The target is a DUF2188 domain-containing protein from Actinomycetes, and the binder is a nanobody.

Target sequence: MPGRPDPAGTSEGPAGGAAADAPWTWRYETADGHVTGHSETFDSQSDAETWLGTEFEDLLEHGVDKVTLLEGERVAYGMSLHES

Starting binder sequence: QVQLQESGGGLVQPGGSLRLSCAASGRTDGIIMDSWFRQAPGKEREFVAVAYVEPGRTFYADSVQGRFTVSRDDAKNTVYLQMNSLKPEDTAVYYCAIDQEDYYGGRPEYWGQGTQVTVSS

In silico complex, binder last:
């Protein structure tokens, strides 16, 4: 059986104790490597990626040069917001 | 509802070029973005590039920036990955994926089967 979804009640490793999947966030970075902030949290990688497509111009205007996608503390990937 | 088919992989020498294609068929409206990922043996799948349909913007992983270019041909429902200056570390199975909005506002993700790229002398 695939990973157990979170049931109500006391069946083990439930969401409460094993926490739901860690939230997805973007970490904001300048070109010289300074972290300047983080996005709001997202429930899925797809949601985070869709959000970036609508928000990257505002991020650029506020001095963000690069973003790193995180699942909790795990780095999924990073990318420059500048045109190549 | 949508099928993706990659093509264009092969064996190439370091410094060479390849162009991958990802053709979409079936329901092709509502696509939000097209992505390329790759996976080398024994490693996790990693992001390569993304092309957003709106506003038509592209982004790249640092490791491929300046060497790879993603583009779309909307008339053919096809996304391309032009790979130049290939290096042995680019050896991987390359996958295309799309996120597509469904009737309920969900964004299901669809993946192709992958195409092998091998960069070796």
């Amino acid at each position: 059986m695939p990973g157990r979804p979170d049931p109500a009640g006391t069946s083990e490793g439930p969401a409460g104790g094993a926490a739901a999947d860690a939230p997805w966030t973007w970490r904001y970075e300048t070109a010289d490597g300074h972290v300047t902030g983080h996005s709001e949290t997202f429930d899925s990688q797809s949601d985070a990626e869709t959000w970036l497509g609508t928000e990257f111009e505002d991020l650029l205007e506020h001095g963000v040069d690069k973003v790193t996608l995180l699942e909790g503390e795990r780095v999924a990937y990073g990318m420059s917001l500048h045109e190549s | 509802q949508v099928q993706l088919q990659e093509s264009g992989g092969g064996l190439v020498q370091p410094g060479g070029s390849l162009r991958l294609s990802c053709a979409a068929s079936g329901r092709t409206d509502g696509i939000i973005m097209d992505s390329w990922f790759r996976q080398a043996p024994g490693k996790e799948r990693e992001f390569v590039a993304v092309a957003y349909v709106e506003p038509g913007r592209t982004f790249y992983a640092d490791s491929v920036q300046g060497r790879f270019t993603v583009s779309r041909d909307d008339a053919k429902n096809t996304v391309y990955l032009q790979m130049n200056s290939l290096k042995p570390e680019d050896t991987a199975v390359y996958y295309c994926a799309i996120d597509q909005e469904d009737y309920y506002g969900g964004r299901p993700e669809y993946w192709g089967q992958g195409t092998q790229v091998t960069v070796s002398s």

Every structure and every effect on binding described here was computed by a structure prediction model, and none was measured at the bench.

The first mutant carried F59V, and the modelled interface deteriorated badly, so the starting design remained the incumbent. Residues are counted sequentially along each chain, which places the binder's Phe59 in its second binding loop, CDR2. There it packed against Phe56, on a helix of the target, and against Met79 and Leu81, on the adjoining strand and loop. With Val59 the model no longer settled on a trustworthy arrangement, so no replacement contacts can be described. A likely reason is size: valine is greasy too, but much smaller than phenylalanine and without its ring, leaving less surface to cover three hydrophobic partners.

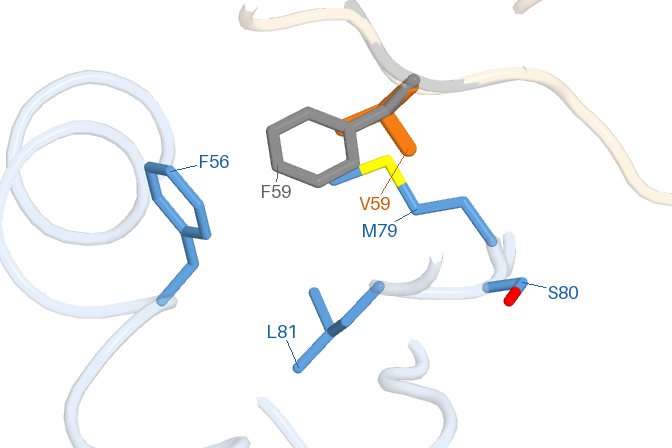
The F59V substitution, with the binder's old side chain in gray, the new one in orange and the target's Phe56, Met79, Ser80 and Leu81 in blue, the mutant being laid onto the earlier pose. Only one of the repeated predictions is pictured each time, with dashes for its possible hydrogen bonds; a bond that most other predictions lack is treated as absent in the text.

The same position was then given an acid, F59E, and this too ranked far worse than the incumbent, which stayed in place. Phe59 had been resting on the target's Phe56, Met79 and Leu81; for Glu59 the prediction offered no reliable placement at all. The probable problem is charge, since a carboxylate gains nothing from three hydrophobic neighbors and would have to give up water to sit among them.

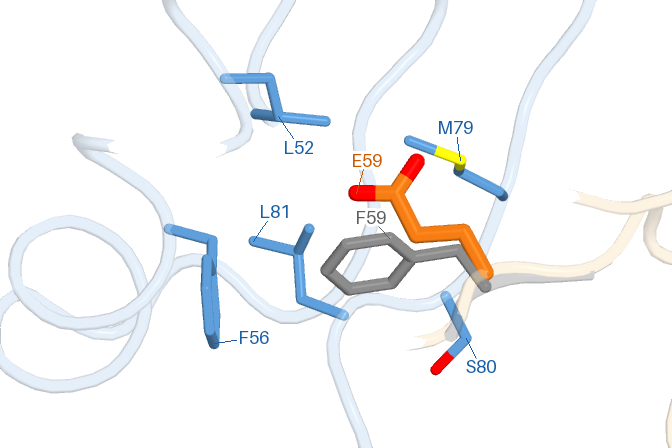
The F59E substitution laid onto the earlier pose, with the target's Leu52, Phe56, Met79, Ser80 and Leu81.

In the next mutant, R57Y replaced a different CDR2 residue, and it was computed to be strongly unfavorable; the starting design was kept. The binder's Arg57 had packed on the target's Phe56 and Glu83, while its side chain hydrogen-bonded to the backbone of Leu81. Tyr57 could not be positioned with any certainty. Tyrosine can stack and can hydrogen-bond, but it has no positive charge to set beside the acidic Glu83, and that missing charge may be what hurt.

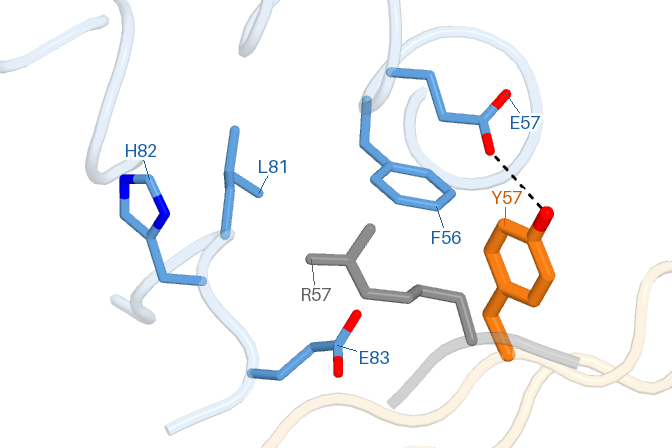
The R57Y substitution, with the target's Phe56, Glu57, Leu81, His82 and Glu83.

Two CDR2 substitutions were then made together, Y52G and F59T. The predicted loss was large, and neither was carried forward. The binder's Tyr52 had packed on Glu49 and Gly53 of the target helix, with its side chain hydrogen-bonded to the backbone of Glu49, while Phe59 covered Phe56, Met79 and Leu81. Neither Gly52 nor Thr59 was given a dependable pose. Both changes removed an aromatic ring, which plausibly stripped the loop of much of its contact surface, but this pair cannot show how the damage was divided.

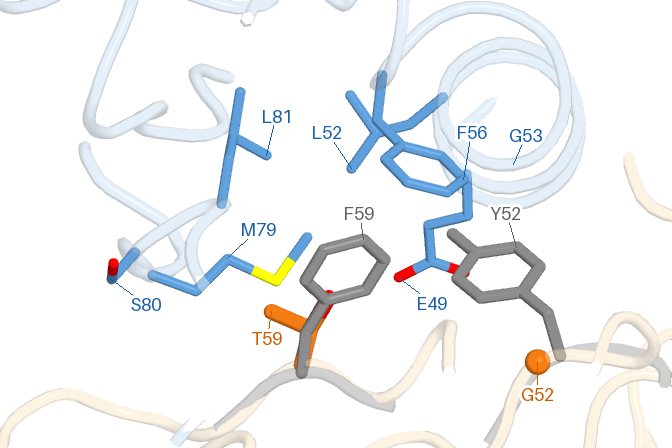
The Y52G and F59T substitutions laid onto the earlier pose, with the target's Glu49, Leu52, Gly53, Phe56, Met79, Ser80 and Leu81.

Position 52 was next tested alone, with Y52L, and the mutant again fell far behind the incumbent, which was retained. In the starting design Tyr52 both packed on the target's Glu49 and Gly53 and hydrogen-bonded to the backbone of Glu49. Leu52 came back without a believable docking. Leucine offers hydrophobic bulk but cannot hydrogen-bond through its side chain, so grease alone seems not to have been enough here.

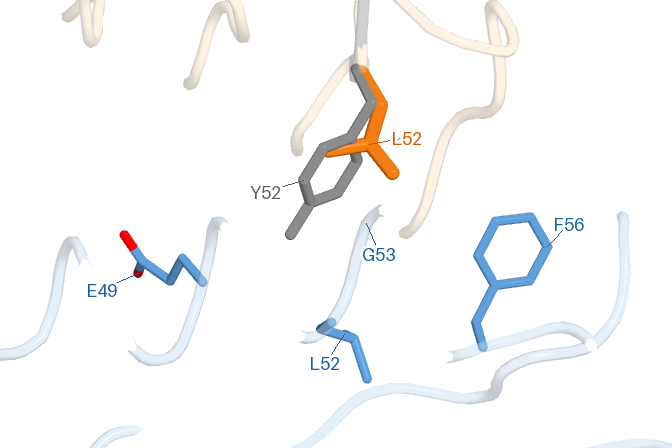
The Y52L substitution laid onto the earlier pose, with the target's Glu49, Leu52, Gly53 and Phe56.

Attention moved to the first binding loop, CDR1, with M33Q. This mutant ranked worse, a plain loss rather than a drastic one, and the starting design was still the incumbent. Met33 had packed on the target's Glu49. Gln33 made only marginal contact with Glu49 and Thr50, and elsewhere the binder's Tyr60 lost its packing on Ser84. Glutamine is close to methionine in length but polar, so it probably gained less from being buried against the helix.

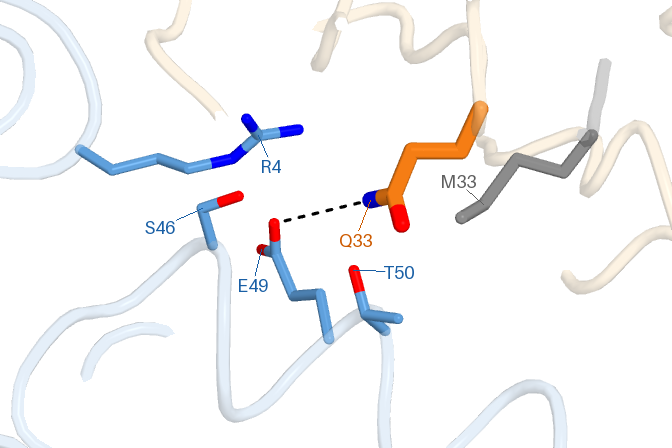
The M33Q substitution, with the target's Arg4, Ser46, Glu49 and Thr50.

Another double mutant joined F59Y in CDR2 to R107Q in the third loop, CDR3. The modelled interface deteriorated sharply, and both substitutions were dropped. Phe59 had packed on the target's Phe56, Met79 and Leu81; Arg107 had formed a salt bridge with Asp47 while packing on and hydrogen-bonding to Thr50. Neither new residue could be located convincingly. Tyr59 puts a polar hydroxyl into greasy surroundings and Gln107 gives up a positive charge, so either might have contributed, and the pair leaves the blame unassigned.

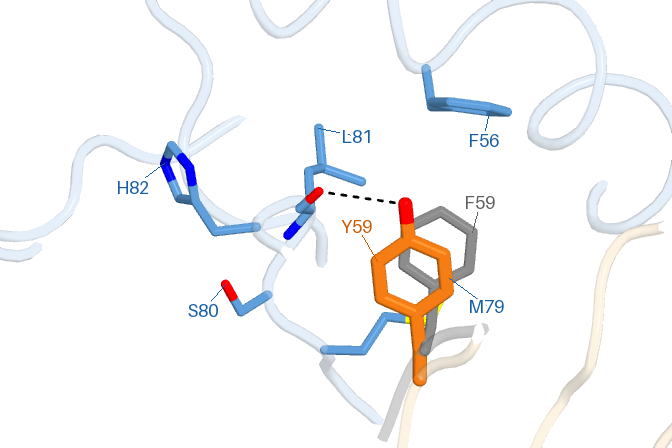
The F59Y substitution from this double mutant, with the target's Phe56, Met79, Ser80, Leu81 and His82.

The mutant that followed combined E54G in CDR2 with P108T in CDR3, and it ranked better than the starting design. It became the new incumbent, so Gly54 and Thr108 were carried forward together. Neither Glu54 nor Pro108 had held a lasting contact with the target, and neither replacement acquired one. What changed was the overall pose, which shifted. The listed contacts do not explain the predicted gain, and nothing here separates one substitution's share from the other's.

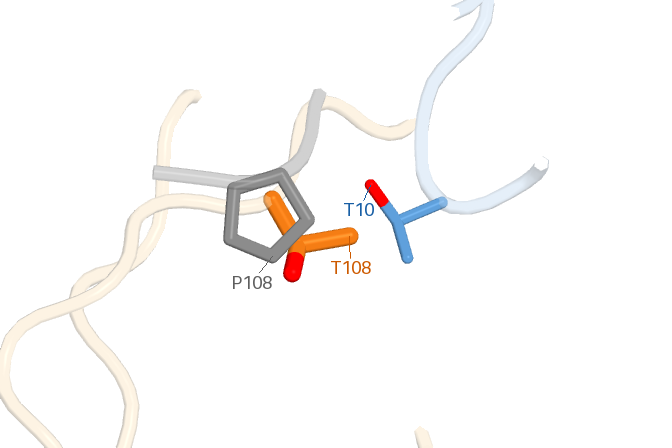
The P108T substitution, with the old binder laid onto the new pose and the target's Thr10 drawn.

On that background came E109R, a reversal of charge in CDR3. It was computed to be favorable, and Arg109 joined the incumbent. In the previous incumbent, Glu109 had formed a salt bridge with the target's Arg4. Arg109 instead paired with Glu49 and packed on Ser46, as the pose shifted again and the binder's Met33 gained packing on Thr50. One salt bridge was thus exchanged for another. The new one may suit this surface better because the helix beneath CDR3 is acidic, with Asp47 close to Glu49.

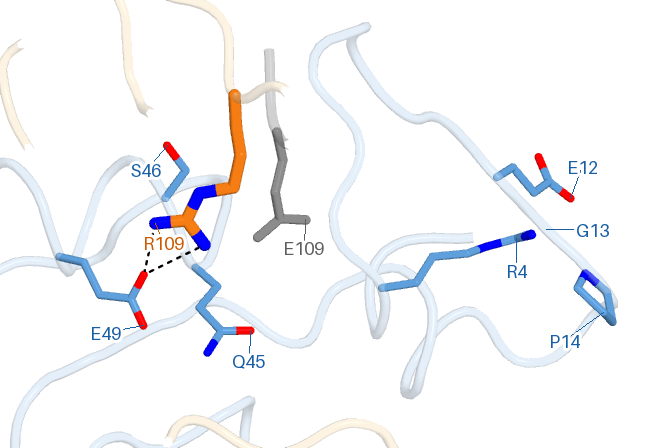
The E109R substitution, with the target's Arg4, Glu12, Gly13, Pro14, Gln45, Ser46 and Glu49.

D99L altered CDR3 once more, and the mutant ranked better, so Leu99 was kept in a new incumbent. Asp99 had hydrogen-bonded to the target's Ser46; Leu99 packed on that same serine. The pose moved, and the trade was mixed. The binder's Tyr60 gained packing on Ser84 and Arg107 gained packing on Ser46, while Ile32 and Met33 lost their packing on Thr50, and a hydrogen bond between the backbones of the binder's Asp62 and the target's Gly78 disappeared. A reasonable inference is that removing a negative charge near the acidic Asp47 and Glu49 relieved some repulsion.

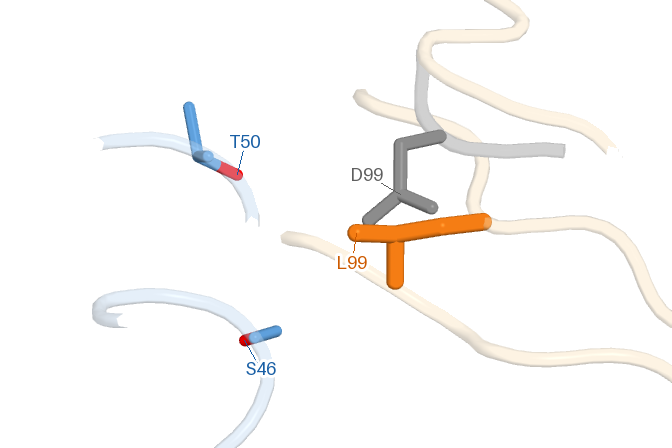
The D99L substitution, with the target's Ser46 and Thr50.

A double mutant then paired R57L with R109N, and it ranked far below the incumbent, which did not change. Arg57 was still packing on the target's Phe56 and Glu83 and hydrogen-bonding to the backbone of Leu81, and Arg109 held its salt bridge with Glu49. Once both were replaced, the model gave no firm position for either new side chain. Two positive charges facing target acids had been removed at once, which could well account for the loss, though not for how it was shared.

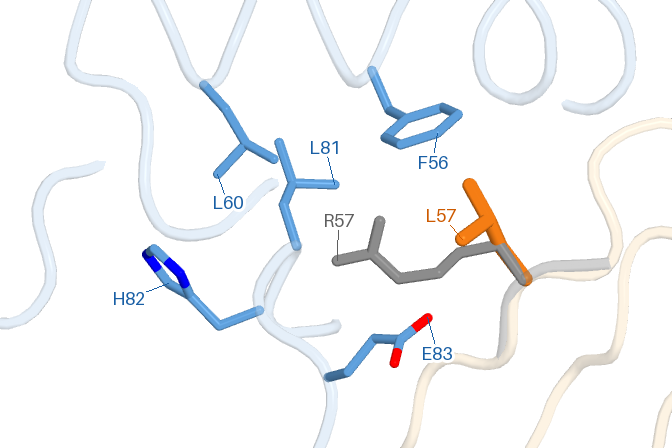
The R57L substitution from this double mutant, with the target's Phe56, Leu60, Leu81, His82 and Glu83.

R107K was a gentler exchange in CDR3, and it left the predicted ranking essentially level with the incumbent, which was retained. Lys107 reproduced what Arg107 had done, packing on the target's Ser46 and Thr50 and forming a salt bridge with Asp47. The binder's Arg109 also picked up a hydrogen bond to Ser46, with no visible benefit to the ranking. Since lysine carries the same positive charge as arginine, so small an effect is unsurprising.

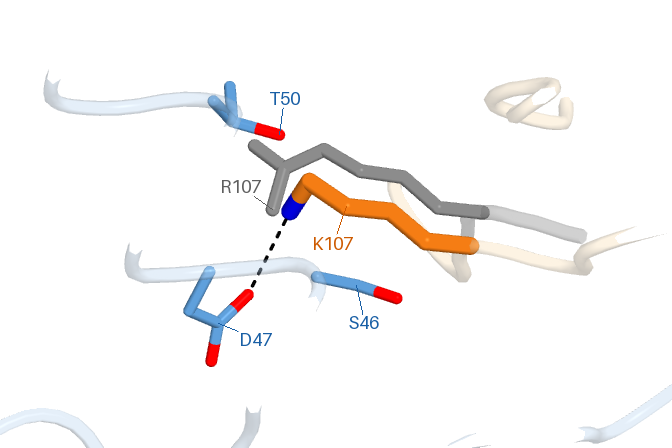
The R107K substitution, with the target's Ser46, Asp47 and Thr50.

The same residue was next made neutral with R107N, and again the mutant was predicted to be about equal to the incumbent, which stayed. This time the contacts did change: the salt bridge with the target's Asp47 was gone, and Asn107 only grazed Ser46 and Thr50. Evidently the ranking did not depend on that salt bridge in this background. Its exposed charges may have paid nearly as much in lost contact with water as they earned by pairing, though the contacts alone cannot confirm this.

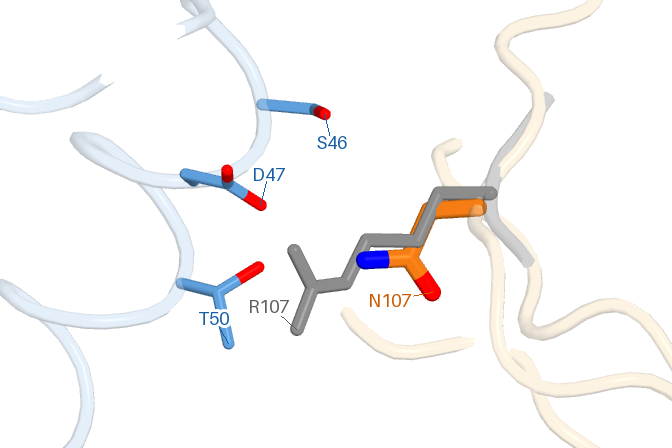
The R107N substitution, with the target's Ser46, Asp47 and Thr50.

V50Q and Y52A were introduced together in CDR2, and the outcome was a large predicted loss, so the incumbent held. Val50 had made only slight contact with the target's Met79, whereas Tyr52 packed on Glu49 and Gly53 and hydrogen-bonded to the backbone of Glu49. Neither Gln50 nor Ala52 received a pose worth relying on. Alanine has neither the ring nor the hydroxyl of tyrosine, which makes Y52A a natural suspect, but V50Q was never examined by itself.

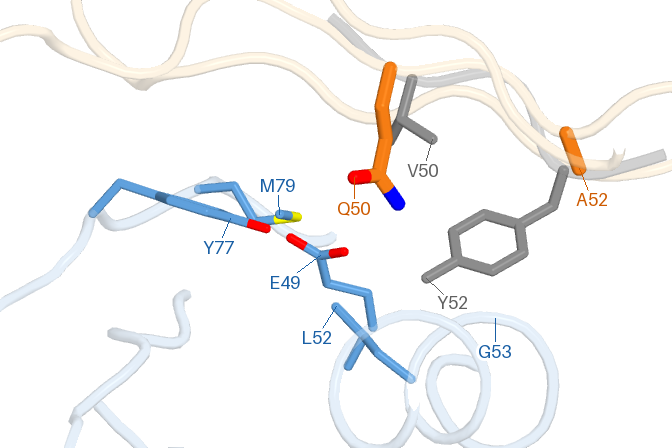
The V50Q and Y52A substitutions, with the target's Glu49, Leu52, Gly53, Tyr77 and Met79.

R57L was then tried as a single substitution, and on its own it still ranked far worse; Arg57 remained in the incumbent. Here the new contacts could be read. Leu57 packed on the target's Gly53 and Phe56, but the contact with Glu83 and the hydrogen bond to the backbone of Leu81 were lost. The pose shifted, and the binder's Pro55 came away from Phe56. Two hydrogen bonds appeared elsewhere, one between the backbones of the binder's Tyr60 and the target's Ser80, the other from the side chain of the binder's Gln65 to the backbone of His82. They did not rescue the mutant, perhaps because leucine cannot supply the positive charge that arginine sets beside Glu83.

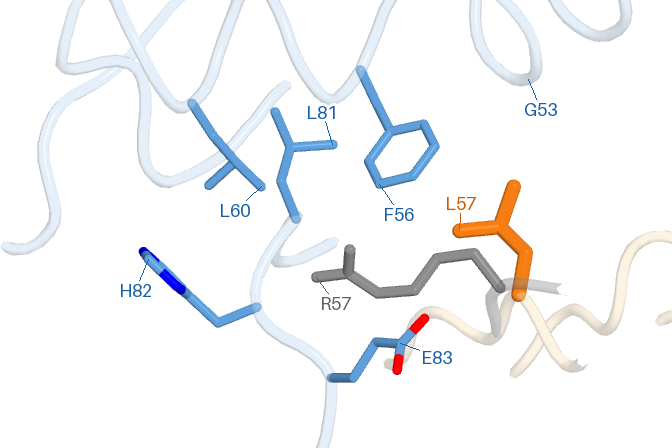
The R57L substitution on its own, with the target's Gly53, Phe56, Leu60, Leu81, His82 and Glu83.

Y52S returned to the tyrosine in CDR2, and the modelled interface deteriorated severely, leaving the incumbent as it was. Tyr52 had packed on the target's Glu49 and Gly53 and hydrogen-bonded to the backbone of Glu49; Ser52 was left with no well-defined placement. Serine keeps a hydroxyl but loses the ring, so hydrogen-bonding ability without bulk appears to have been as inadequate as bulk without a hydroxyl.

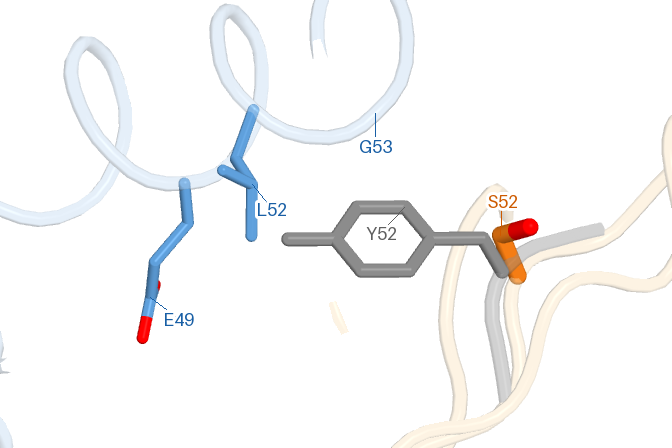
The Y52S substitution laid onto the earlier pose, with the target's Glu49, Leu52 and Gly53.

I32G, in CDR1, ranked worse than the incumbent, a plain predicted loss, and was not adopted. Ile32 had only brushed the target's Thr50, and Gly32 made no lasting contact. The binder's Tyr60 also lost its packing on Ser84. Glycine has no side chain with which to replace even isoleucine's modest hydrophobic contact, though so small a contact may not be the whole explanation.

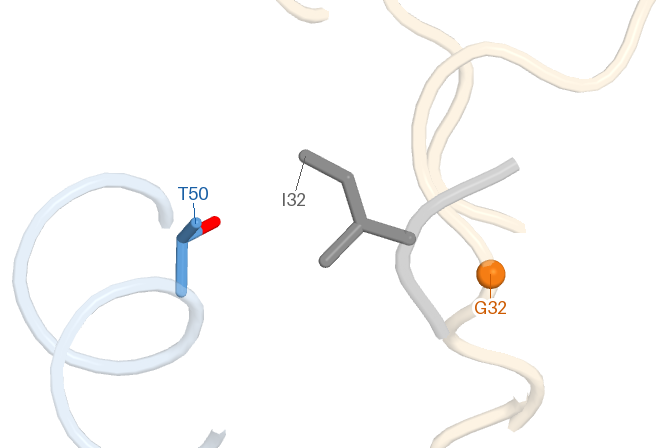
The I32G substitution, with the target's Thr50.

The best design overall was therefore the incumbent established by D99L, which carries E54G, P108T, E109R and D99L together. It ranked far better than the starting design, and its predicted interface is a confident one.

Final binder sequence: QVQLQESGGGLVQPGGSLRLSCAASGRTDGIIMDSWFRQAPGKEREFVAVAYVGPGRTFYADSVQGRFTVSRDDAKNTVYLQMNSLKPEDTAVYYCAILQEDYYGGRTRYWGQGTQVTVSS

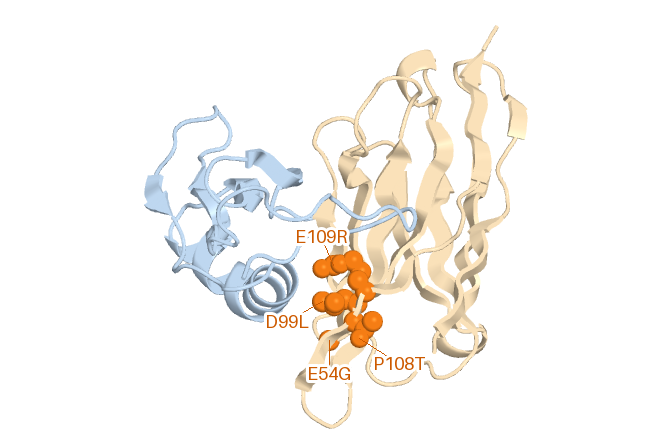
The whole final complex, with the target in pale blue, the binder in pale orange and the side chains that differ from the starting design shown as orange spheres.

Taken together, the predictions favor a binder that holds this target through CDR2. Position 52 wants tyrosine, whose ring and hydroxyl both appear useful against Glu49 and Gly53 of the target: leucine and serine each failed alone, and glycine and alanine failed in company. Position 57 wants arginine, reaching Phe56, Glu83 and the backbone of Leu81, since neither tyrosine nor leucine could stand in for it. Position 59 wants phenylalanine over Phe56, Met79 and Leu81. Valine and glutamate were poor there on their own, while the evidence against threonine and tyrosine is clouded by the substitutions made alongside them.

CDR1 plays a smaller part, with hydrophobic side chains favored at 32 and 33. In CDR3, the acidic stretch of helix around Asp47 and Glu49 seems to reward fewer negative charges: leucine was favored over aspartate at 99, and arginine over glutamate at 109. Position 107 is forgiving, as arginine, lysine and asparagine ranked alike in the later background. The benefit of E54G with P108T belongs to the pair and remains unexplained. What the predictions advise against is shrinking or charging the aromatic contacts of CDR2, removing the positive charge at 57, and placing acids in CDR3 opposite the target's own. The binder's Phe47, Pro55 and Asp62 also touch the target in the final model, but they were never varied, so their importance remains open.